Side-chain changes in a nanobody modelled against the side tail fibre of bacteriophage lambda

The starting design was a nanobody that sat with its CDR2 and CDR3 against a surface, largely made of loops, on repeat 2 of the bacteriophage lambda side tail fibre protein Stf. All structures and outcomes described here were computed, and none was tested by experiment. Numbering is sequential along each chain.

Target sequence: MSATYEPIATTTASGSANSITFSSISSAYTDLVLIANGQVATAANMYLQFGNGSIDTGSNYSDTRLIAEGVGSPSSSRASSATYIRLDGYAFWRTSYSAMNIIQIQNYSNTTTNKTALIRSGNGSGGVDAIVGLWRSTSAINTIKFGTIGGANISSGSTFTLYGIKAE

Starting nanobody: EVQLVESGGGLVQPGGSLRLSCAASGRSVSRYDIGWFRQAPGQEREFVALIFGDTGLTDYSDSAKGRFTISRDNAKNTVYLQMNSLKPEDTGVYFCAALELSGLEFQYWGQGTQVTVSS

Computed backbone of the complex, before any changes:
Amino acid sequence: MSATYEPIATTTASGSANSITFSSISSAYTDLVLIANGQVATAANMYLQFGNGSIDTGSNYSDTRLIAEGVGSPSSSRASSATYIRLDGYAFWRTSYSAMNIIQIQNYSNTTTNKTALIRSGNGSGGVDAIVGLWRSTSAINTIKFGTIGGANISSGSTFTLYGIKAE
Amino acid sequence: EVQLVESGGGLVQPGGSLRLSCAASGRSVSRYDIGWFRQAPGQEREFVALIFGDTGLTDYSDSAKGRFTISRDNAKNTVYLQMNSLKPEDTGVYFCAALELSGLEFQYWGQGTQVTVSS
């Protein structure tokens, strides 16, 4: 068994869009990892949505967030029946200095269970977050959308790399 | 459904200070991310400062960093922008805007307050 990261696609932001979308994602893998790194025109938390053929914009998402800024006590929060998964809290994307989100989605193309995403987010000046997201759908994921809460453009040169993992 | 009214603008000499207020009604400011934006004539509106509703964290544009401070007083339902070391390029109309924590776009905007920095 070889469990290696295989690159599926890389998107580099132009600076003129507030989201990126990976479409027609192959079902050939067992798991996906999306790595996002960059900046935004207006400071923002980031969101994630999934789809099969089209993005699900309905109230079918939940998340649980554990967030910290390196001083004081960490905090936790939850959203239920949301229209997106919130990808960060203290580790928001900034107008300067890059932030990062690592998003792992196990068994993304299954047609029997809801989809869970394990998320780690960081910006070295402001925060570190651990987040679990849920898409309440038994549809396979073949579309992923990553965007800014608040509609700010994603800064030119920000990168989004999608990897597939084969477990066996 | 939140309504925002900016105040505190005016004419000030370079190096001076102003404090802008964004008074909210209808809903608590803590239910929103609140941003300050500014617009000079013939220019696009630009980001100045943001305070996140759920965390209270703040961030600033490069031009504001070190000179401006955004803050929130929940008891008065008001967000402030303290502007120090003002420069002529800070001249413009300053707007506050609110983004619902479950929302995707800044939906509620005030009417703006004029800031003019000149000798």

In CDR2, Phe52, Thr55, Leu57 and Asp59 covered target residues 43 to 45, Gly89, Tyr90, Phe92 and Arg94, while framework Phe47 rested on the target's Thr42. CDR3 lay against the target's Tyr47, Tyr84, Ile149 and Gly150.

The first mutant was D59N+F106L. Asp59 had touched target Ala43 and formed a salt bridge with Arg94, and Phe106 had covered target Gly150. Predicted affinity fell steeply, and no reliable binding pose emerged. Removing a charge and an aromatic ring together left the responsible mutation unidentified.

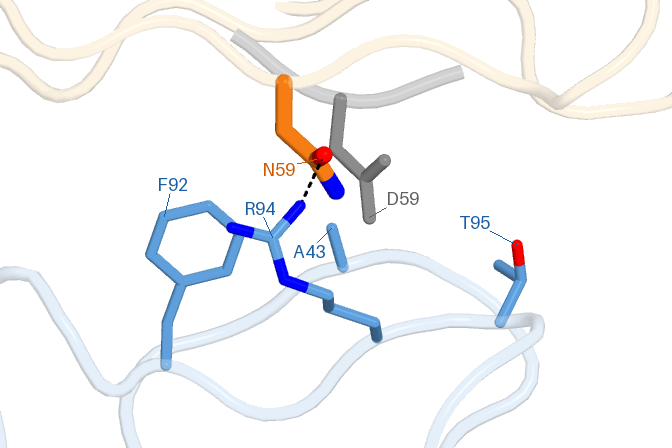
D59N beside target Ala43, Phe92, Arg94 and Thr95, with the old side chain in gray, the new one in orange and target residues in blue. The close-ups each come from a single predicted structure, whose polar contacts are dashed; only those that persist from model to model count as bonds in the text.

S102D replaced a CDR3 serine that grazed the target's Thr83 and Tyr84. This mutant was superior by the score and became the working design. Asp102 only brushed Tyr84, and the binder's Phe52 lost contact with target Asn45, so the contacts did not explain the gain.

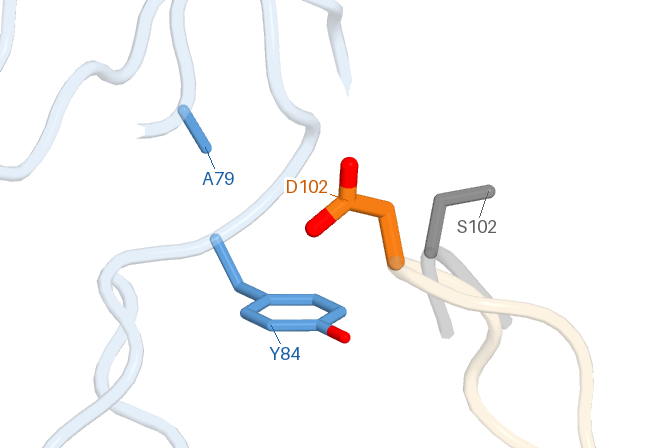
S102D with target Ala79 and Tyr84.

D59Y+D102V altered both the aspartate that met target Ala43, Phe92 and Arg94 and the newly introduced one near target Tyr84. The model judged it far less likely to bind and could not place it confidently. Tyrosine may have been too bulky at position 59, although valine also undid the preceding favorable mutation.

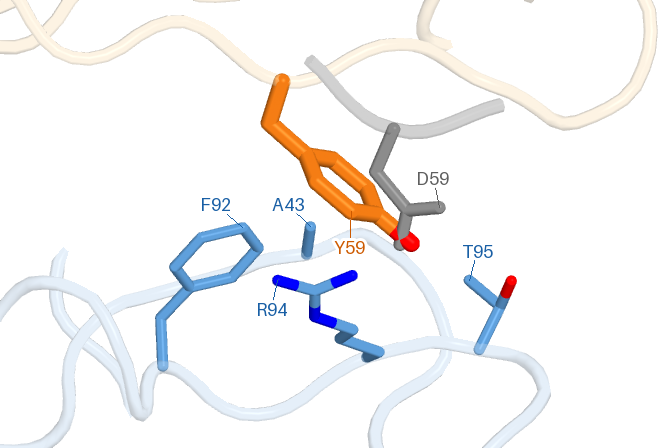
D59Y with target Ala43, Phe92, Arg94 and Thr95.

G103I+L104Q+E105H rewrote a stretch of CDR3. The Gly103 backbone had hydrogen-bonded to target Tyr84, and Glu105 had skimmed target Gly150. Between them, Leu104 had nestled against the target's Tyr47, Tyr84 and Ile149 and made backbone hydrogen bonds with Gly150 and Gly151. The combination was computed to be strongly unfavorable, with no dependable pose. A polar glutamine plausibly suited that hydrophobic patch poorly, and a branched isoleucine may have strained the loop.

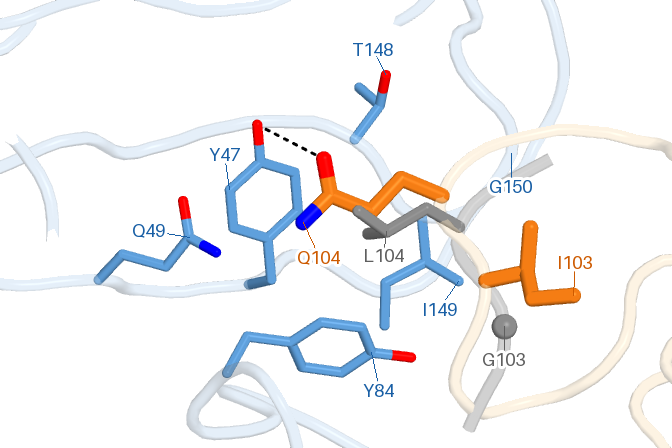
L104Q and G103I with target Tyr47, Tyr84, Ile149 and Gly150.

In F52L+T58R, the mutations fell on the ring lying over target Ala43, Ala44 and Phe92 and on a threonine at the edge of Phe92. The mutant was much inferior by the score, and its position on the target was uncertain. Leucine probably could not reproduce the ring's broad, flat contact, but the added arginine may also have contributed.

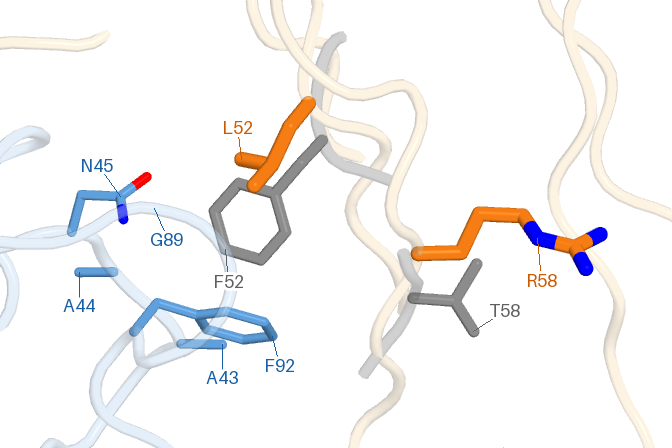
F52L and T58R with target Ala43, Ala44, Asn45, Gly89 and Phe92.

D54E+D59G changed two CDR2 aspartates. Asp54 had paired with target Arg86, while Asp59 had paired with target Arg94 and touched Ala43 and Phe92. Predicted affinity rose, and both mutations were carried forward. The longer Glu54 reached a different partner, target Arg65, and hydrogen-bonded to Ser77, whereas Gly59 merely grazed Ala43. Elsewhere, Phe52 regained target Asn45 and Asp102 settled against target Ala82, but framework Phe37 and Phe47 lost target Thr42 and Thr95, respectively, and Leu104 lost its bond to target Gly151. Either the glutamate's reach or the room left by glycine could have helped. The Arg94 salt bridge was evidently dispensable in this combination.

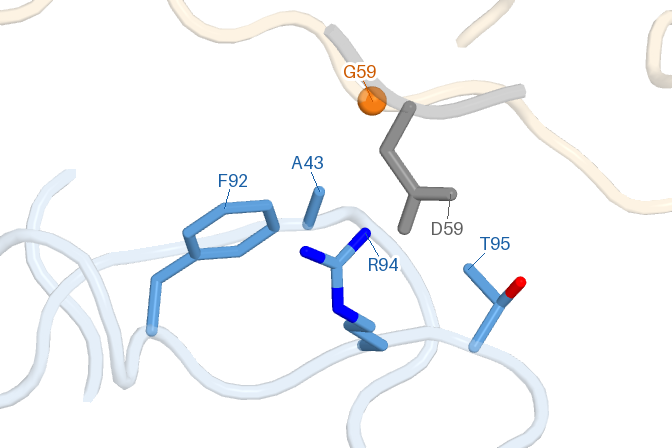
D59G with target Ala43, Phe92, Arg94 and Thr95.

Next came T58D+L104F. Thr58 had only marginal contact with target Phe92, while Leu104 was seated against target Tyr47, Tyr84 and Ile149. By the model, binding became much less likely. Phe104 kept both tyrosines and the backbone bond to Gly150 but no longer packed against Ile149, and Asp58 lightly touched target Phe92 and Arg94. The ring may have fitted less snugly than leucine, though so modest a change in contacts did not fully account for the drop.

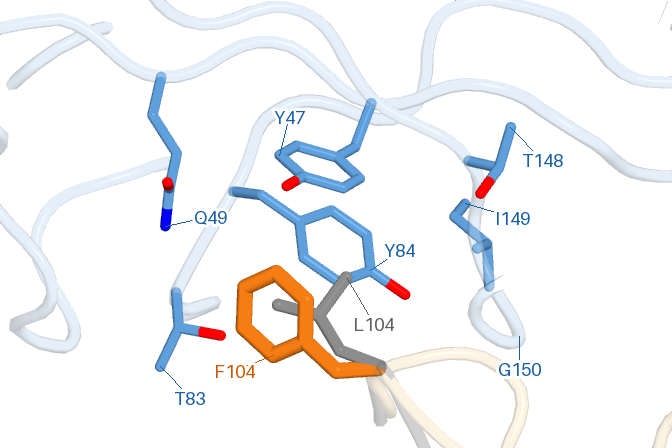
L104F with target Tyr47, Tyr84, Ile149 and Gly150.

F52L+L99I+G103L spanned both loops. Phe52 had covered target residues 43 to 45 and Phe92, Leu99 had leaned on target Ile149, and Gly103 had bonded to target Tyr84 through its backbone. These mutations were computed to be highly unfavorable, and no trustworthy complex resulted. Hydrophobic character alone was apparently insufficient, with shape a likely problem at one or more of these positions.

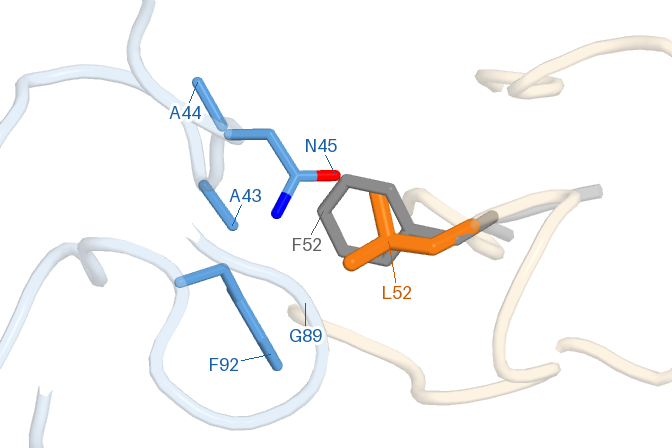
F52L with target Ala43, Ala44, Asn45, Gly89 and Phe92.

L101I+L104P exchanged two CDR3 leucines. The Leu101 backbone had hydrogen-bonded to target Tyr84 and Arg86, and Leu104 had combined its hydrophobic packing with a backbone bond to target Gly150. A large fall in predicted affinity followed, without a credible pose. Proline lacks an amide hydrogen and restricts the backbone, so it could have disrupted the pairing with Gly150, although the isoleucine's share was unknown.

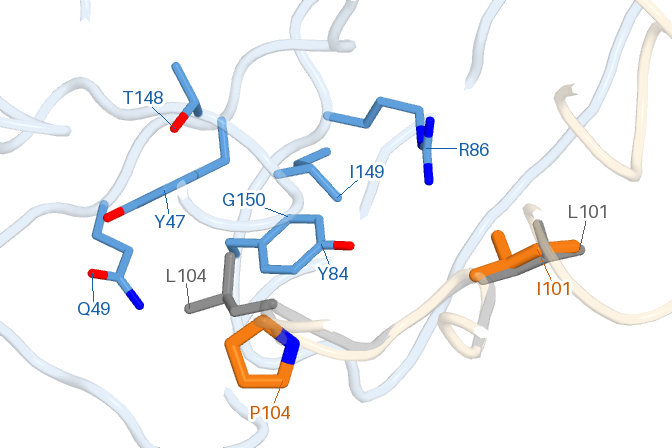
L104P and L101I, laid onto the earlier design's pose, with target Tyr47, Tyr84, Arg86, Ile149 and Gly150.

I34V+G53F+L57A involved two residues without steady target contact, Ile34 in CDR1 and Gly53 in CDR2, along with Leu57, which lay on target Tyr90 and Phe92. The mutant was more likely to bind, by the model, and replaced the working design. Val34 remained away from the target, Phe53 brushed target Arg86, and Ala57 still met both aromatic rings. Leu104 also recovered its backbone bond to target Gly151. A methyl group thus seemed sufficient at position 57, but no single mutation could be credited.

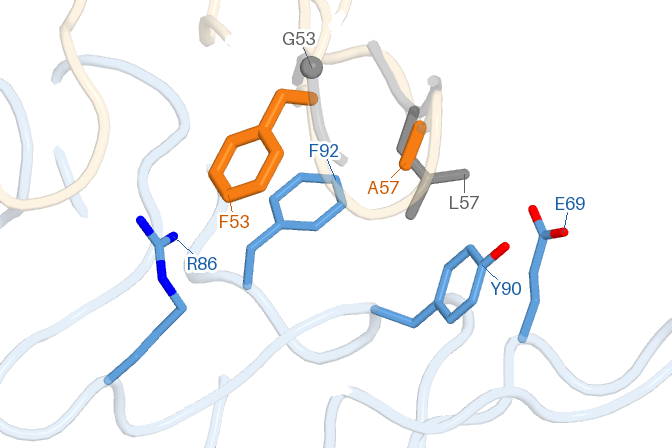
L57A and G53F with target Glu69, Arg86, Tyr90 and Phe92.

L50I+G103N changed a CDR2 leucine touching target Ala43 and the glycine bonded to target Tyr84. The pair was computed to be favorable and was retained. Ile50 and Asn103 made the same contacts as their predecessors, leaving the gain unexplained. Asparagine adopts glycine-like backbone conformations more readily than isoleucine or leucine, which might be why it was tolerated at position 103.

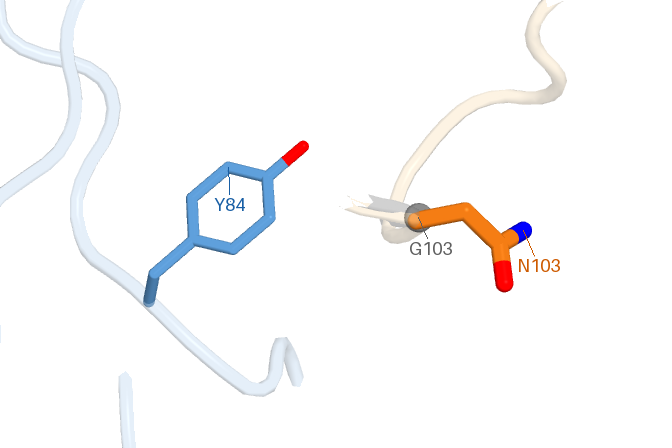
G103N with target Tyr84.

L104D+F106H replaced the leucine held by target Tyr47, Tyr84 and Ile149 and the phenylalanine over target Gly150. It proved far inferior by the score, and the model found no convincing placement. Burying a carboxylate among nonpolar groups is costly, and the more polar histidine may have added to the penalty.

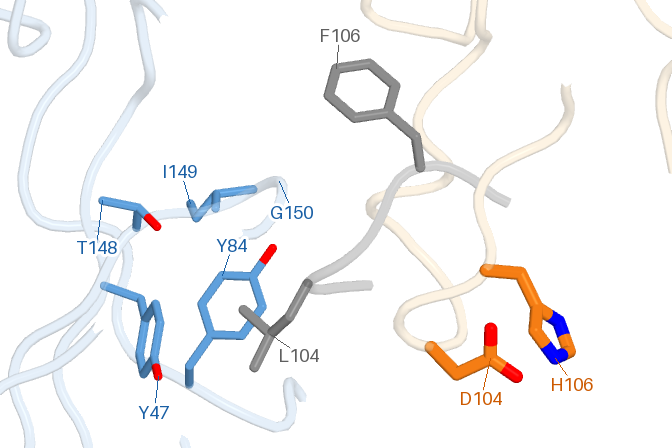
L104D and F106H, laid onto the earlier design's pose, with target Tyr47, Tyr84, Ile149 and Gly150.

In L99E+L101Q, the outgoing leucines had rested on target Ile149 and, by this stage only lightly, on target Arg86, respectively. Predicted affinity dropped sharply, and the pose was unreliable. Glutamate was a poor chemical match for Ile149, and either polar residue could have unsettled CDR3.

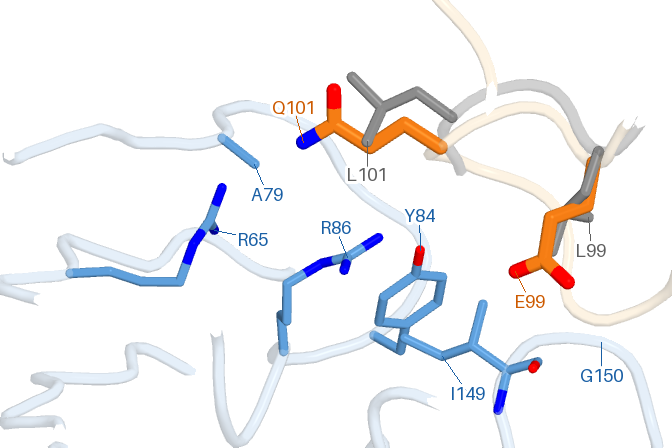
L101Q and L99E with target Arg65, Tyr84, Arg86, Ile149 and Gly150.

F52K+G59V changed the ring spanning target residues 43 to 45 and Phe92, together with the glycine just touching target Ala43 and Phe92. The model rated binding far less likely and gave no firm pose. Lysine would have put a charge on a mostly nonpolar surface, while valine may have crowded the space beside it.

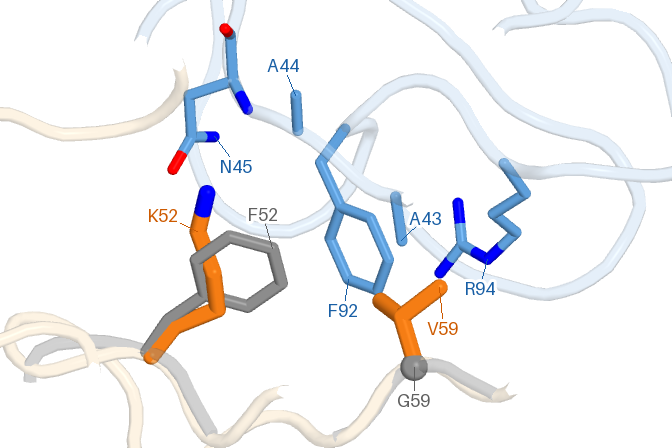
F52K and G59V, laid onto the earlier design's pose, with target Ala43, Ala44, Asn45, Phe92 and Arg94.

F52Q removed the same ring from target Ala43, Ala44, Asn45 and Phe92 with no accompanying mutation. It was computed to be severely unfavorable, and the nanobody could not be positioned with confidence. Here the loss could be assigned to position 52 alone. Together with the leucine and lysine mutants, it suggested that this surface called for a flat aromatic side chain.

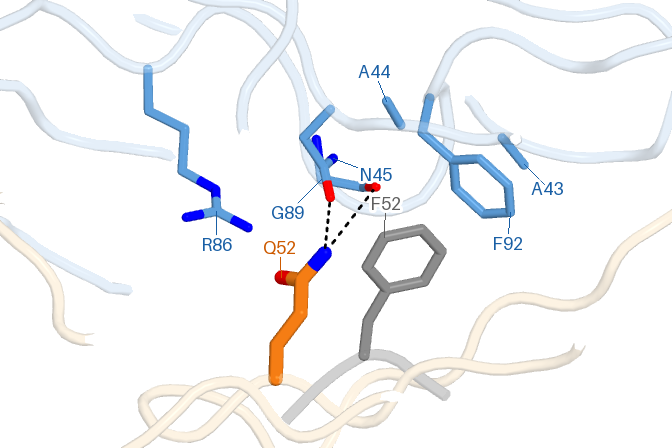
F52Q with target Ala43, Ala44, Asn45, Arg86, Gly89 and Phe92.

The best design overall carried I34V+L50I+G53F+D54E+L57A+D59G+S102D+G103N. It was far superior to the start by the score, and its interface was predicted with confidence.

Final nanobody: EVQLVESGGGLVQPGGSLRLSCAASGRSVSRYDVGWFRQAPGQEREFVAIIFFETGATGYSDSAKGRFTISRDNAKNTVYLQMNSLKPEDTGVYFCAALELDNLEFQYWGQGTQVTVSS

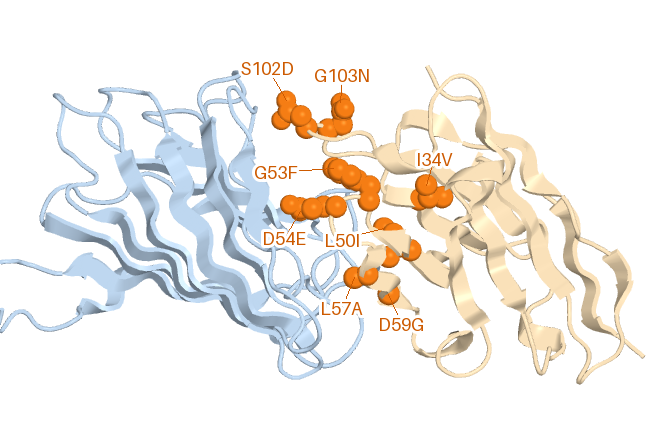
The whole final complex, with the target in pale blue, the binder in pale orange and side chains that differ from the start as orange spheres.

For this target, the predictions favored two hydrophobic anchors. One was Phe52, laid across target residues 43 to 45 and Phe92. The other was Leu104, fitted against target Tyr47, Tyr84 and Ile149, with its backbone bonded to Gly150 and Gly151. Leu99 and Phe106 flanked it, covering target Ile149 and Gly150. The evidence was firmest for Phe52, since position 104 was never changed alone.

Around these anchors, the favored design used Glu54 to reach target Arg65 and Ser77, a small residue at position 57 against target Tyr90 and Phe92, and glycine at position 59. In the final model, Asp102 hydrogen-bonded to target Thr83 and the Asn103 backbone to target Tyr84. From the framework, Phe47 packed against target Thr42, Ala43 and Thr95, while Tyr60, Asp62 and Lys65 hydrogen-bonded to target Thr95 or Ser96.

The predictions argued against giving up the ring at position 52. Less conclusively, because these mutations came in combinations, they disfavored polar, aromatic or proline replacements for Leu104, a charge at position 99, bulk at position 59 and large aliphatic side chains at position 103.